The starting design was a helical minibinder of 77 residues that could not be placed with confidence on its target, the sulfurtransferase TusA from Alphaproteobacteria. All structures and binding outcomes described here were predicted, and none was measured.

Target sequence: MWTKCNIAASSSDMEHDDTLDAVGLLCPLPVLKARKRLKSLQTGQVLRMVASDPAAQIDVPHFCTEADHTFLGTDESDENTVYYIQKN

Starting binder sequence: PMSAFEKTLSPKTRAKIRKIQQKYSAMIVKVHLENGNISRRDWRSLFDDGYARMVARIHQKVGISPAKIMDMLLNPQ

A model of the two together, with the target as the first chain:
Amino acid sequence: MWTKCNIAASSSDMEHDDTLDAVGLLCPLPVLKARKRLKSLQTGQVLRMVASDPAAQIDVPHFCTEADHTFLGTDESDENTVYYIQKN
Amino acid sequence: PMSAFEKTLSPKTRAKIRKIQQKYSAMIVKVHLENGNISRRDWRSLFDDGYARMVARIHQKVGISPAKIMDMLLNPQ
Repeated sequence: MWTKCNIAASSSDMEHDDTLDAVGLLCPLPVLKARKRLKSLQTGQVLRMVASDPAAQIDVPHFCTEADHTFLGTDESDENTVYYIQKN
Repeated sequence: PMSAFEKTLSPKTRAKIRKIQQKYSAMIVKVHLENGNISRRDWRSLFDDGYARMVARIHQKVGISPAKIMDMLLNPQ
């Protein structure tokens, strides 16, 4: 319910500490790469991941729940979705 | 970007691998659309078992060892 794609407002980048380019990668790769990248971040830091695979919209929230990270939300463009994940 | 091993594969072989990846990615979306939401337990099963089945299917169709497939998928650069 908290996705920005359903609100008629200008999108802007959420504050983040690192960026991961997962465009063109298919499930399960975006989540596996996000998991690896999050290991290098400190608690409280935010990963911004860009992905094109529709499955990532399902996978990322579940991964955050399973890994005890906070899923902060998404930002959608024409082709891609940006995911913000806070390391816990 | 492509792993060094992936670069040694023909375009035809890479296309076969991509098609298999697309099939398993689409399975997650299809289950979600058909059933509304996927439960946490069902997602874990589809995600973990789906990855193993995808690797096994690539091995079956292309003949690349499972270890090399996993390395190629996780270390694309």

Each mutant was made from, and compared with, the best design up to that point, called the reference.

Leu73His, in the binder's fourth helix, raised computed binding and became the reference. The binder now took a defined position, with His73 against target Leu29. Without a reliable starting pose, the contacts of leucine and histidine could not be compared.

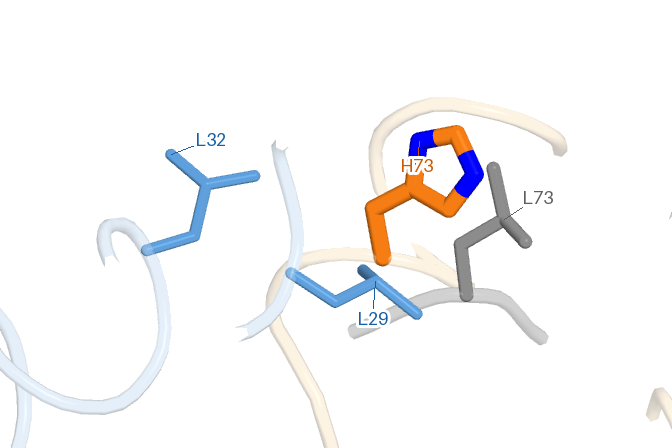
Leu73His beside target Leu29 and Leu32, with the old side chain in gray, the new one in orange and target residues in blue. Each close-up shows one of several predicted models, with close polar atoms joined by dashes; the text counts only contacts that most of the models share.

Trp43Tyr, in the third helix, came out behind in the prediction. Both rings hydrogen-bonded to target Asp59 and touched His62, but only tryptophan reached target Phe63 and Glu66. The reduced coverage may explain the decline, along with a lost hydrogen bond from the backbone of binder Ile38 to target His62.

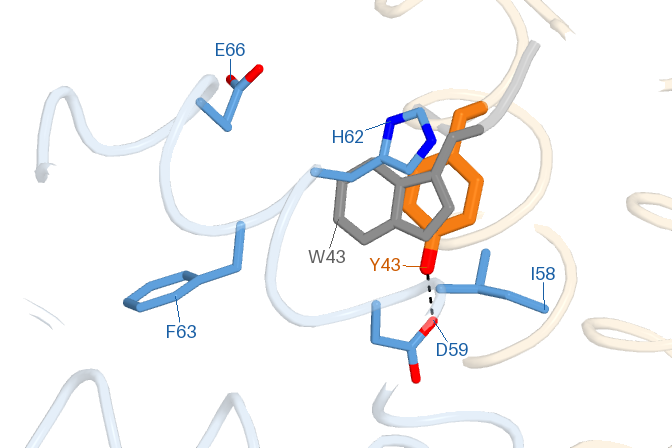
Trp43Tyr with target Asp59, His62, Phe63 and Glu66.

With Ile28Gly, in the second helix, computed binding went down sharply. Isoleucine had rested on target Ala55 and Ile58, whereas the mutant had no dependable placement. Glycine removes the hydrophobic side chain and tends to loosen helices, and either effect could have contributed.

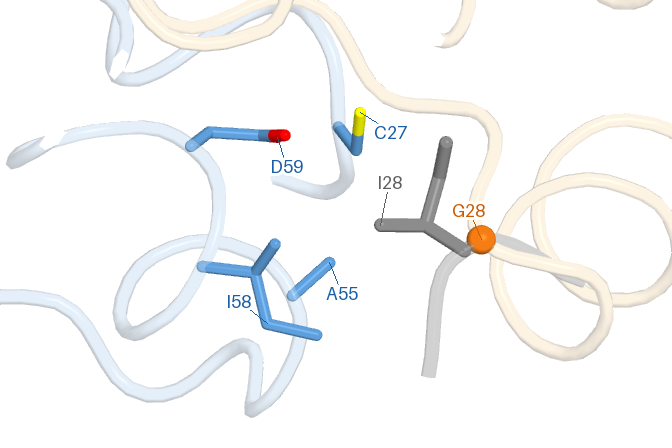
Ile28Gly laid onto the earlier pose, near target Ala55 and Ile58.

Gly36Pro came out far ahead in the prediction and was carried forward. Neither residue, in the loop between the second and third helices, touched the target consistently. Proline may have stiffened the loop and adjusted the second helix: binder Ser25 gained a hydrogen bond to the backbone of target Cys27, and binder Ile28 and Val29 met target Pro28 and Cys27, respectively, while binder Gln21 and Tyr24 lost contacts.

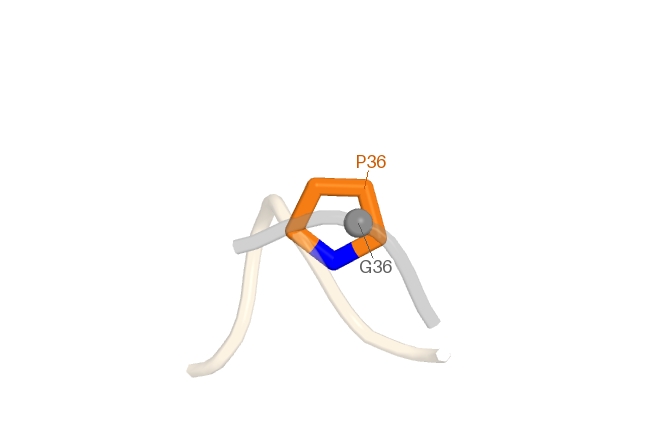
Gly36Pro, with the old binder laid onto the new pose and no target residue close enough to draw.

His32Phe/Phe47Tyr lowered computed binding greatly. Binder His32 had lain against target Ile58 and His62, and binder Phe47 against target Cys27, Pro28 and Asp59. The mutant could not be docked reliably, and neither substitution could be blamed individually.

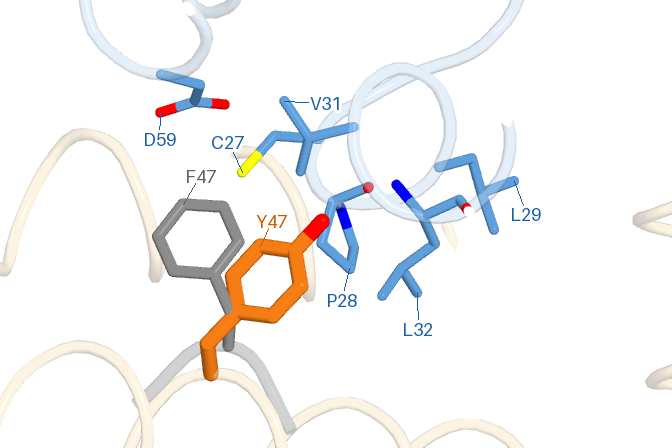
Phe47Tyr laid onto the earlier pose, near target Cys27, Pro28 and Asp59.

Trp43Tyr, repeated on the reference containing Pro36, fell far behind in the prediction. Tyrosine kept the contacts with target His62, Phe63 and Glu66 and added a hydrogen bond to Asp59, but missed Val31. Binder Val29 and Phe47 also left target Cys27, so the new bond apparently did not make up for the lost nonpolar contact.

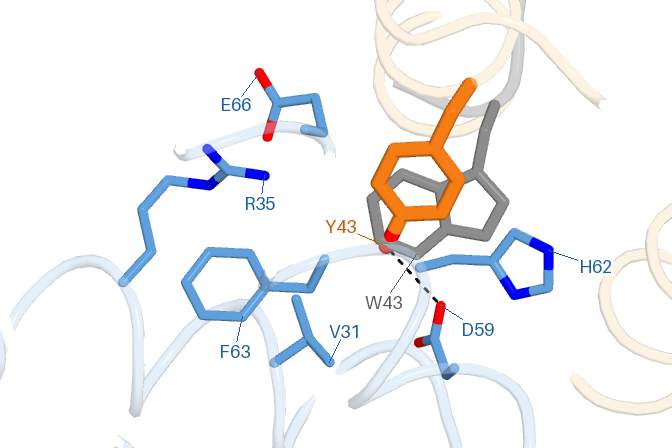
Trp43Tyr with target Val31, Asp59, His62, Phe63 and Glu66.

The reversion His73Leu sent computed binding steeply down. Histidine had touched target Leu29 and formed a backbone hydrogen bond to Lys33, while leucine again left the pose uncertain. Since leucine offers the same backbone groups, that bond alone does not explain the preference.

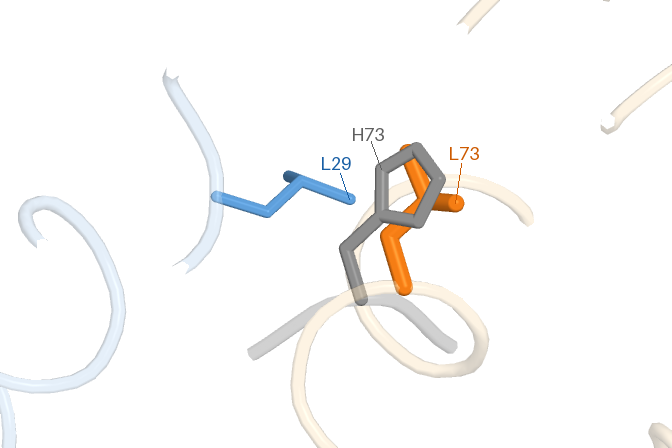
His73Leu laid onto the earlier pose, beside target Leu29.

Arg18Glu/His32Asn, both in the second helix, finished far behind in the prediction, with no settled pose. Binder Arg18 had hydrogen-bonded to the backbone of target Gly24 and leaned on Leu26, and binder His32 had covered target Ile58 and His62. Glutamate cannot donate such a bond and asparagine offers less surface than histidine, so either could have been responsible.

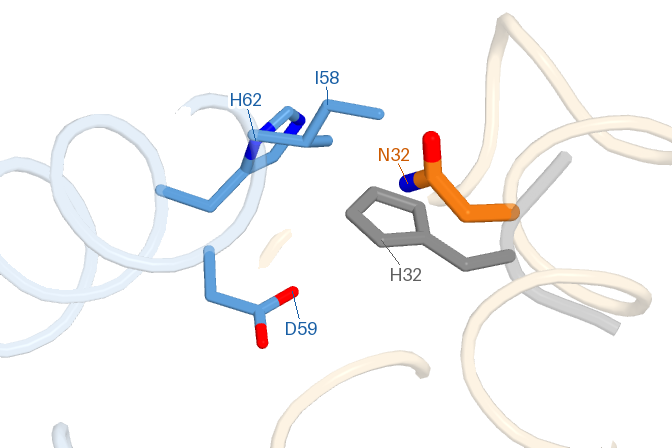
His32Asn laid onto the earlier pose, near target Ile58, Asp59 and His62.

For Ser25Ile/Val29Leu, computed binding dropped by a wide margin and the placement became unreliable. Both original residues had faced target Cys27 from the second helix, with serine bonding to its backbone. Loss of the hydroxyl and crowding by larger side chains are plausible causes that this mutant did not separate.

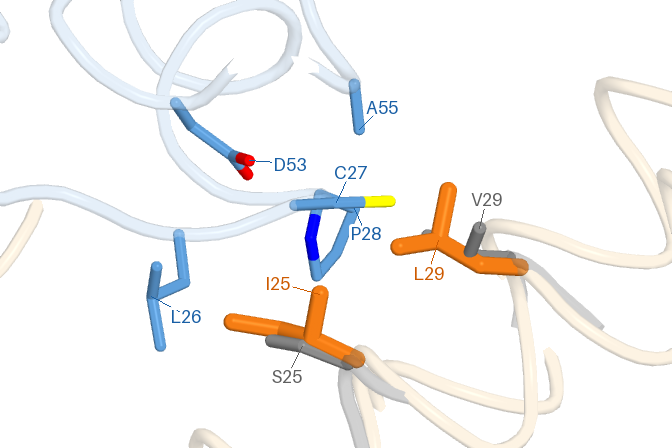
Ser25Ile/Val29Leu laid onto the earlier pose, near target Leu26, Cys27 and Pro28.

Pro1Val/Leu74Pro came out far behind in the prediction. Binder Pro1 had touched target Asp21, and binder Leu74 had touched target Leu32, but the mutant gave no trustworthy pose. Proline may have distorted the end of the fourth helix, although it was not tested alone.

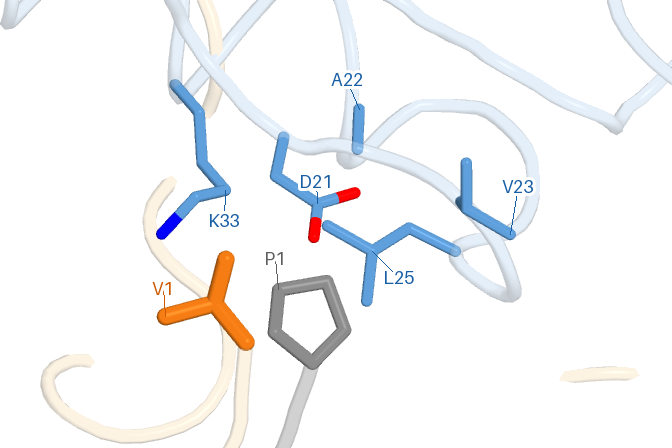
Pro1Val laid onto the earlier pose, near target Asp21, Ala22 and Val23.

Trp43Asn brought a large fall in computed binding. Where tryptophan had spanned target Val31, His62, Phe63 and Glu66, asparagine made only a hydrogen bond to His62, and the binder shifted. A short polar side chain was probably unable to fill this site.

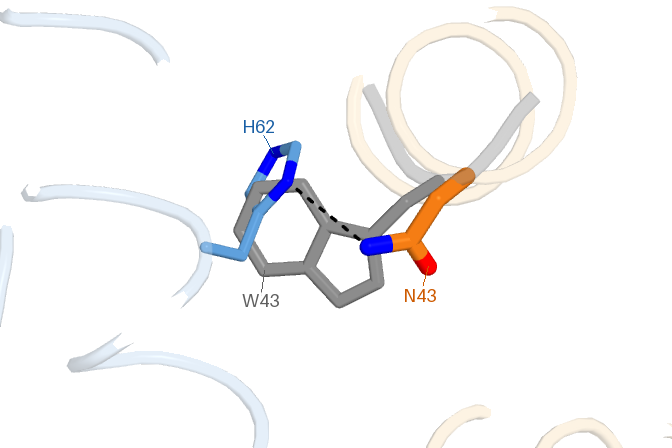
Trp43Asn beside target His62, with the old binder laid onto the new pose.

Arg40Lys/Asn75Gly came out ahead in the prediction and became the reference. In the third helix, Lys40 stayed against target Thr65 and Glu66, though in this model it lacked arginine's salt bridge to Asp68. In the binder's tail, Gly75 bonded through its backbone to target Lys36, replacing asparagine's hydrogen bond. The backbone of binder Leu74 also bonded to that lysine, and binder Arg44 reached target Arg35. The gain could not be assigned to either substitution.

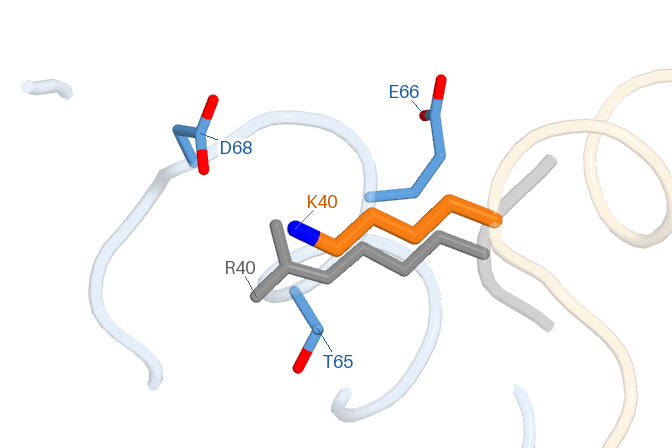
Arg40Lys with target Thr65, Glu66 and Asp68.

Phe47Met, in the third helix, took computed binding down. The ring had contacted target Cys27, Pro28, Val31 and Asp59, whereas methionine made no lasting contact, perhaps because of its flexibility. Binder Ser25 also lost its bond to the target backbone.

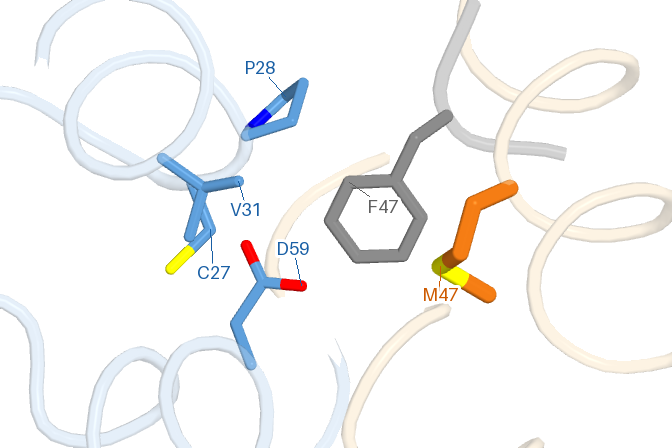
Phe47Met with target Cys27, Pro28, Val31 and Asp59.

With His32Leu, computed binding went up, and the substitution was kept. Leucine retained the contact with target Ile58 but gave up histidine's contact with His62 and hydrogen bond to Asp59, while binder Arg18 re-engaged target Gly24 and Leu26. An aliphatic side chain may suit the nonpolar Ile58 of the target better.

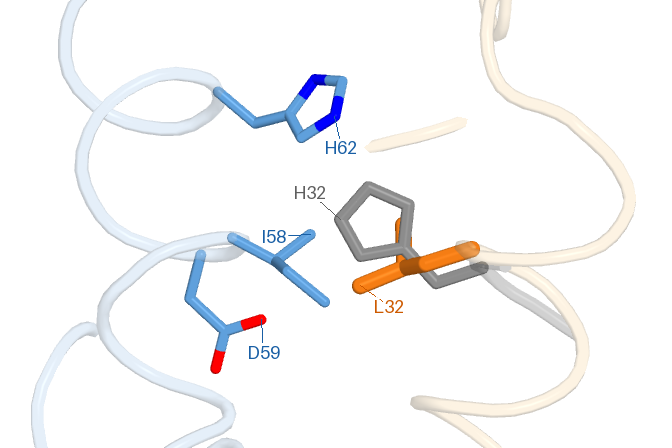
His32Leu with target Ile58, Asp59 and His62.

Trp43Tyr/Phe47Ile moved ahead in the prediction and became the reference. Binder Tyr43 hydrogen-bonded to both the side chain and backbone of target Asp59 while lying against His62, Phe63 and Glu66. One helical turn away, Ile47 kept target Pro28, left Cys27 and Asp59, and reached target Leu32. Tyrosine had twice lost on its own, so its value probably depended on its neighbours, whether Ile47, the binder's recently acquired Leu32, or both.

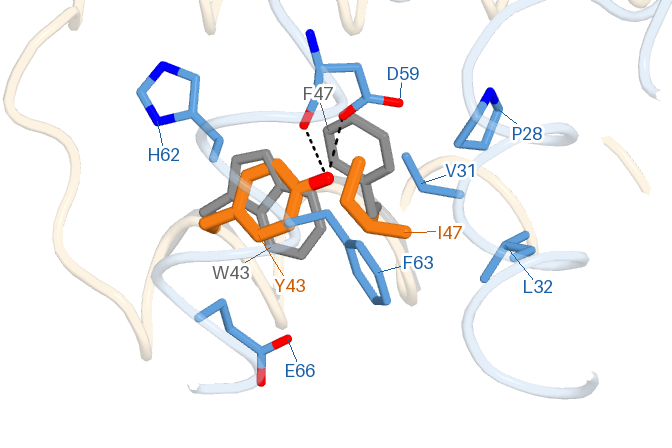
Trp43Tyr/Phe47Ile with target Pro28, Leu32, Asp59, His62, Phe63 and Glu66.

Gln22Phe/Lys40His reduced computed binding. Phenylalanine touched target Leu26, as glutamine had. Histidine gained a hydrogen bond to target His62 but lacked the salt bridge to Asp68 that lysine made in this reference. The pose also shifted, separating binder Arg18 from target Gly24 and Leu26, and either substitution could have caused the decline.

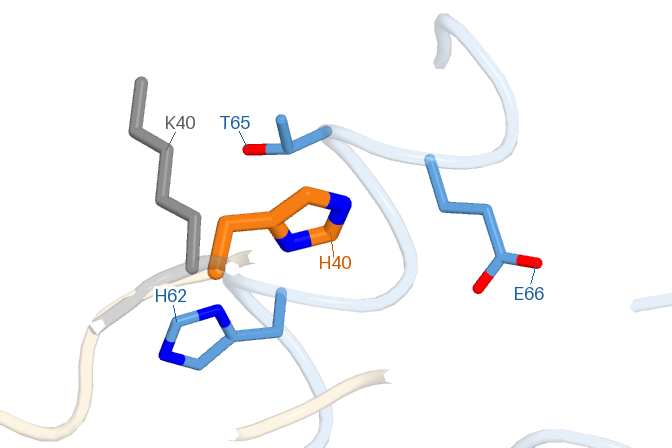
Lys40His near target His62, Thr65 and Glu66, with the old binder laid onto the new pose.

His73Tyr left computed binding essentially unchanged and was not adopted. Tyrosine reproduced the contact with target Leu29 and the backbone bond to Lys33, suggesting that either polar ring could serve here.

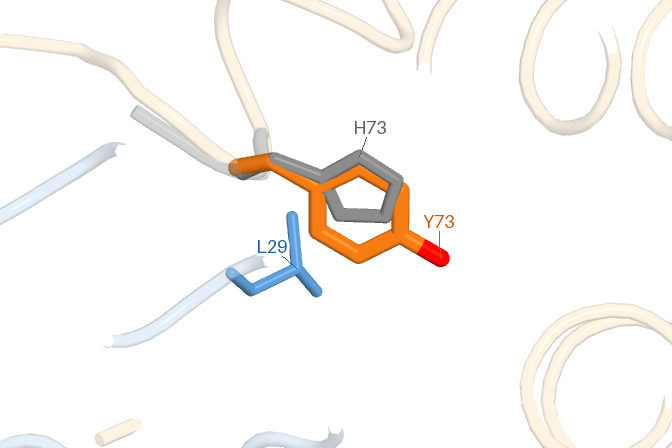
His73Tyr beside target Leu29.

Asp48Asn, in the third helix, came out about level in the prediction, and the reference stood. The salt bridge to target Arg35 disappeared, but so did the close approach of binder Arg44 to that same positive residue. The lost attraction and relieved repulsion may have cancelled.

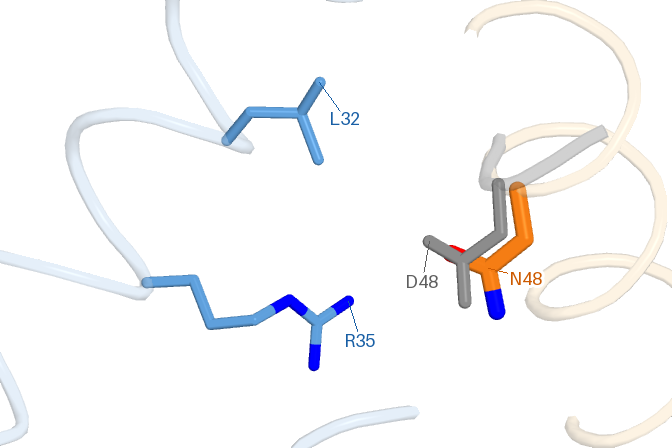
Asp48Asn with target Leu32 and Arg35.

The best design overall carried His32Leu/Gly36Pro/Arg40Lys/Trp43Tyr/Phe47Ile/Leu73His/Asn75Gly. It came out far ahead of the start in the prediction, with a confidently modelled interface.

Final binder sequence: PMSAFEKTLSPKTRAKIRKIQQKYSAMIVKVLLENPNISKRDYRSLIDDGYARMVARIHQKVGISPAKIMDMHLGPQ

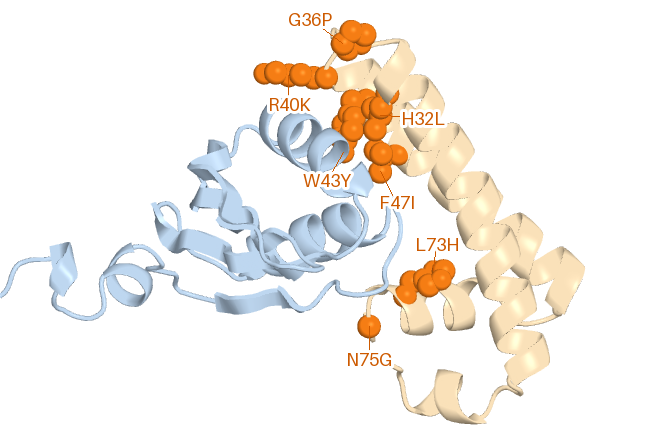
The final complex, with the target in pale blue, the binder in pale orange and side chains that differ from the start as orange spheres.

Against TusA, the predictions favored a binder that combined nonpolar coverage with well-placed hydrogen bonds. In the second helix, this meant donors at Arg18 and Ser25 for the backbone of target Gly24 and Cys27, and aliphatic side chains at positions 28, 29 and 32 for target Cys27, Pro28, Ala55 and Ile58. Of these binder positions, only 28 and 32 were varied singly. The third helix called for a large aromatic at 43 against target His62, Phe63 and Glu66, matched to a hydrophobic neighbour at 47: tryptophan was preferred alongside phenylalanine, but tyrosine with isoleucine did best. A long positive side chain at 40 complemented target Glu66 and Asp68. Proline was favored at loop position 36, as were histidine or tyrosine at 73 against target Leu29 and a tail presenting its backbone to target Lys36.

The predictions argued against glycine at binder position 28, asparagine at 43, methionine at 47 and leucine at 73. On the weaker evidence of paired substitutions, they also disfavored a negative charge at 18, added bulk at 25 and 29, and proline at 74.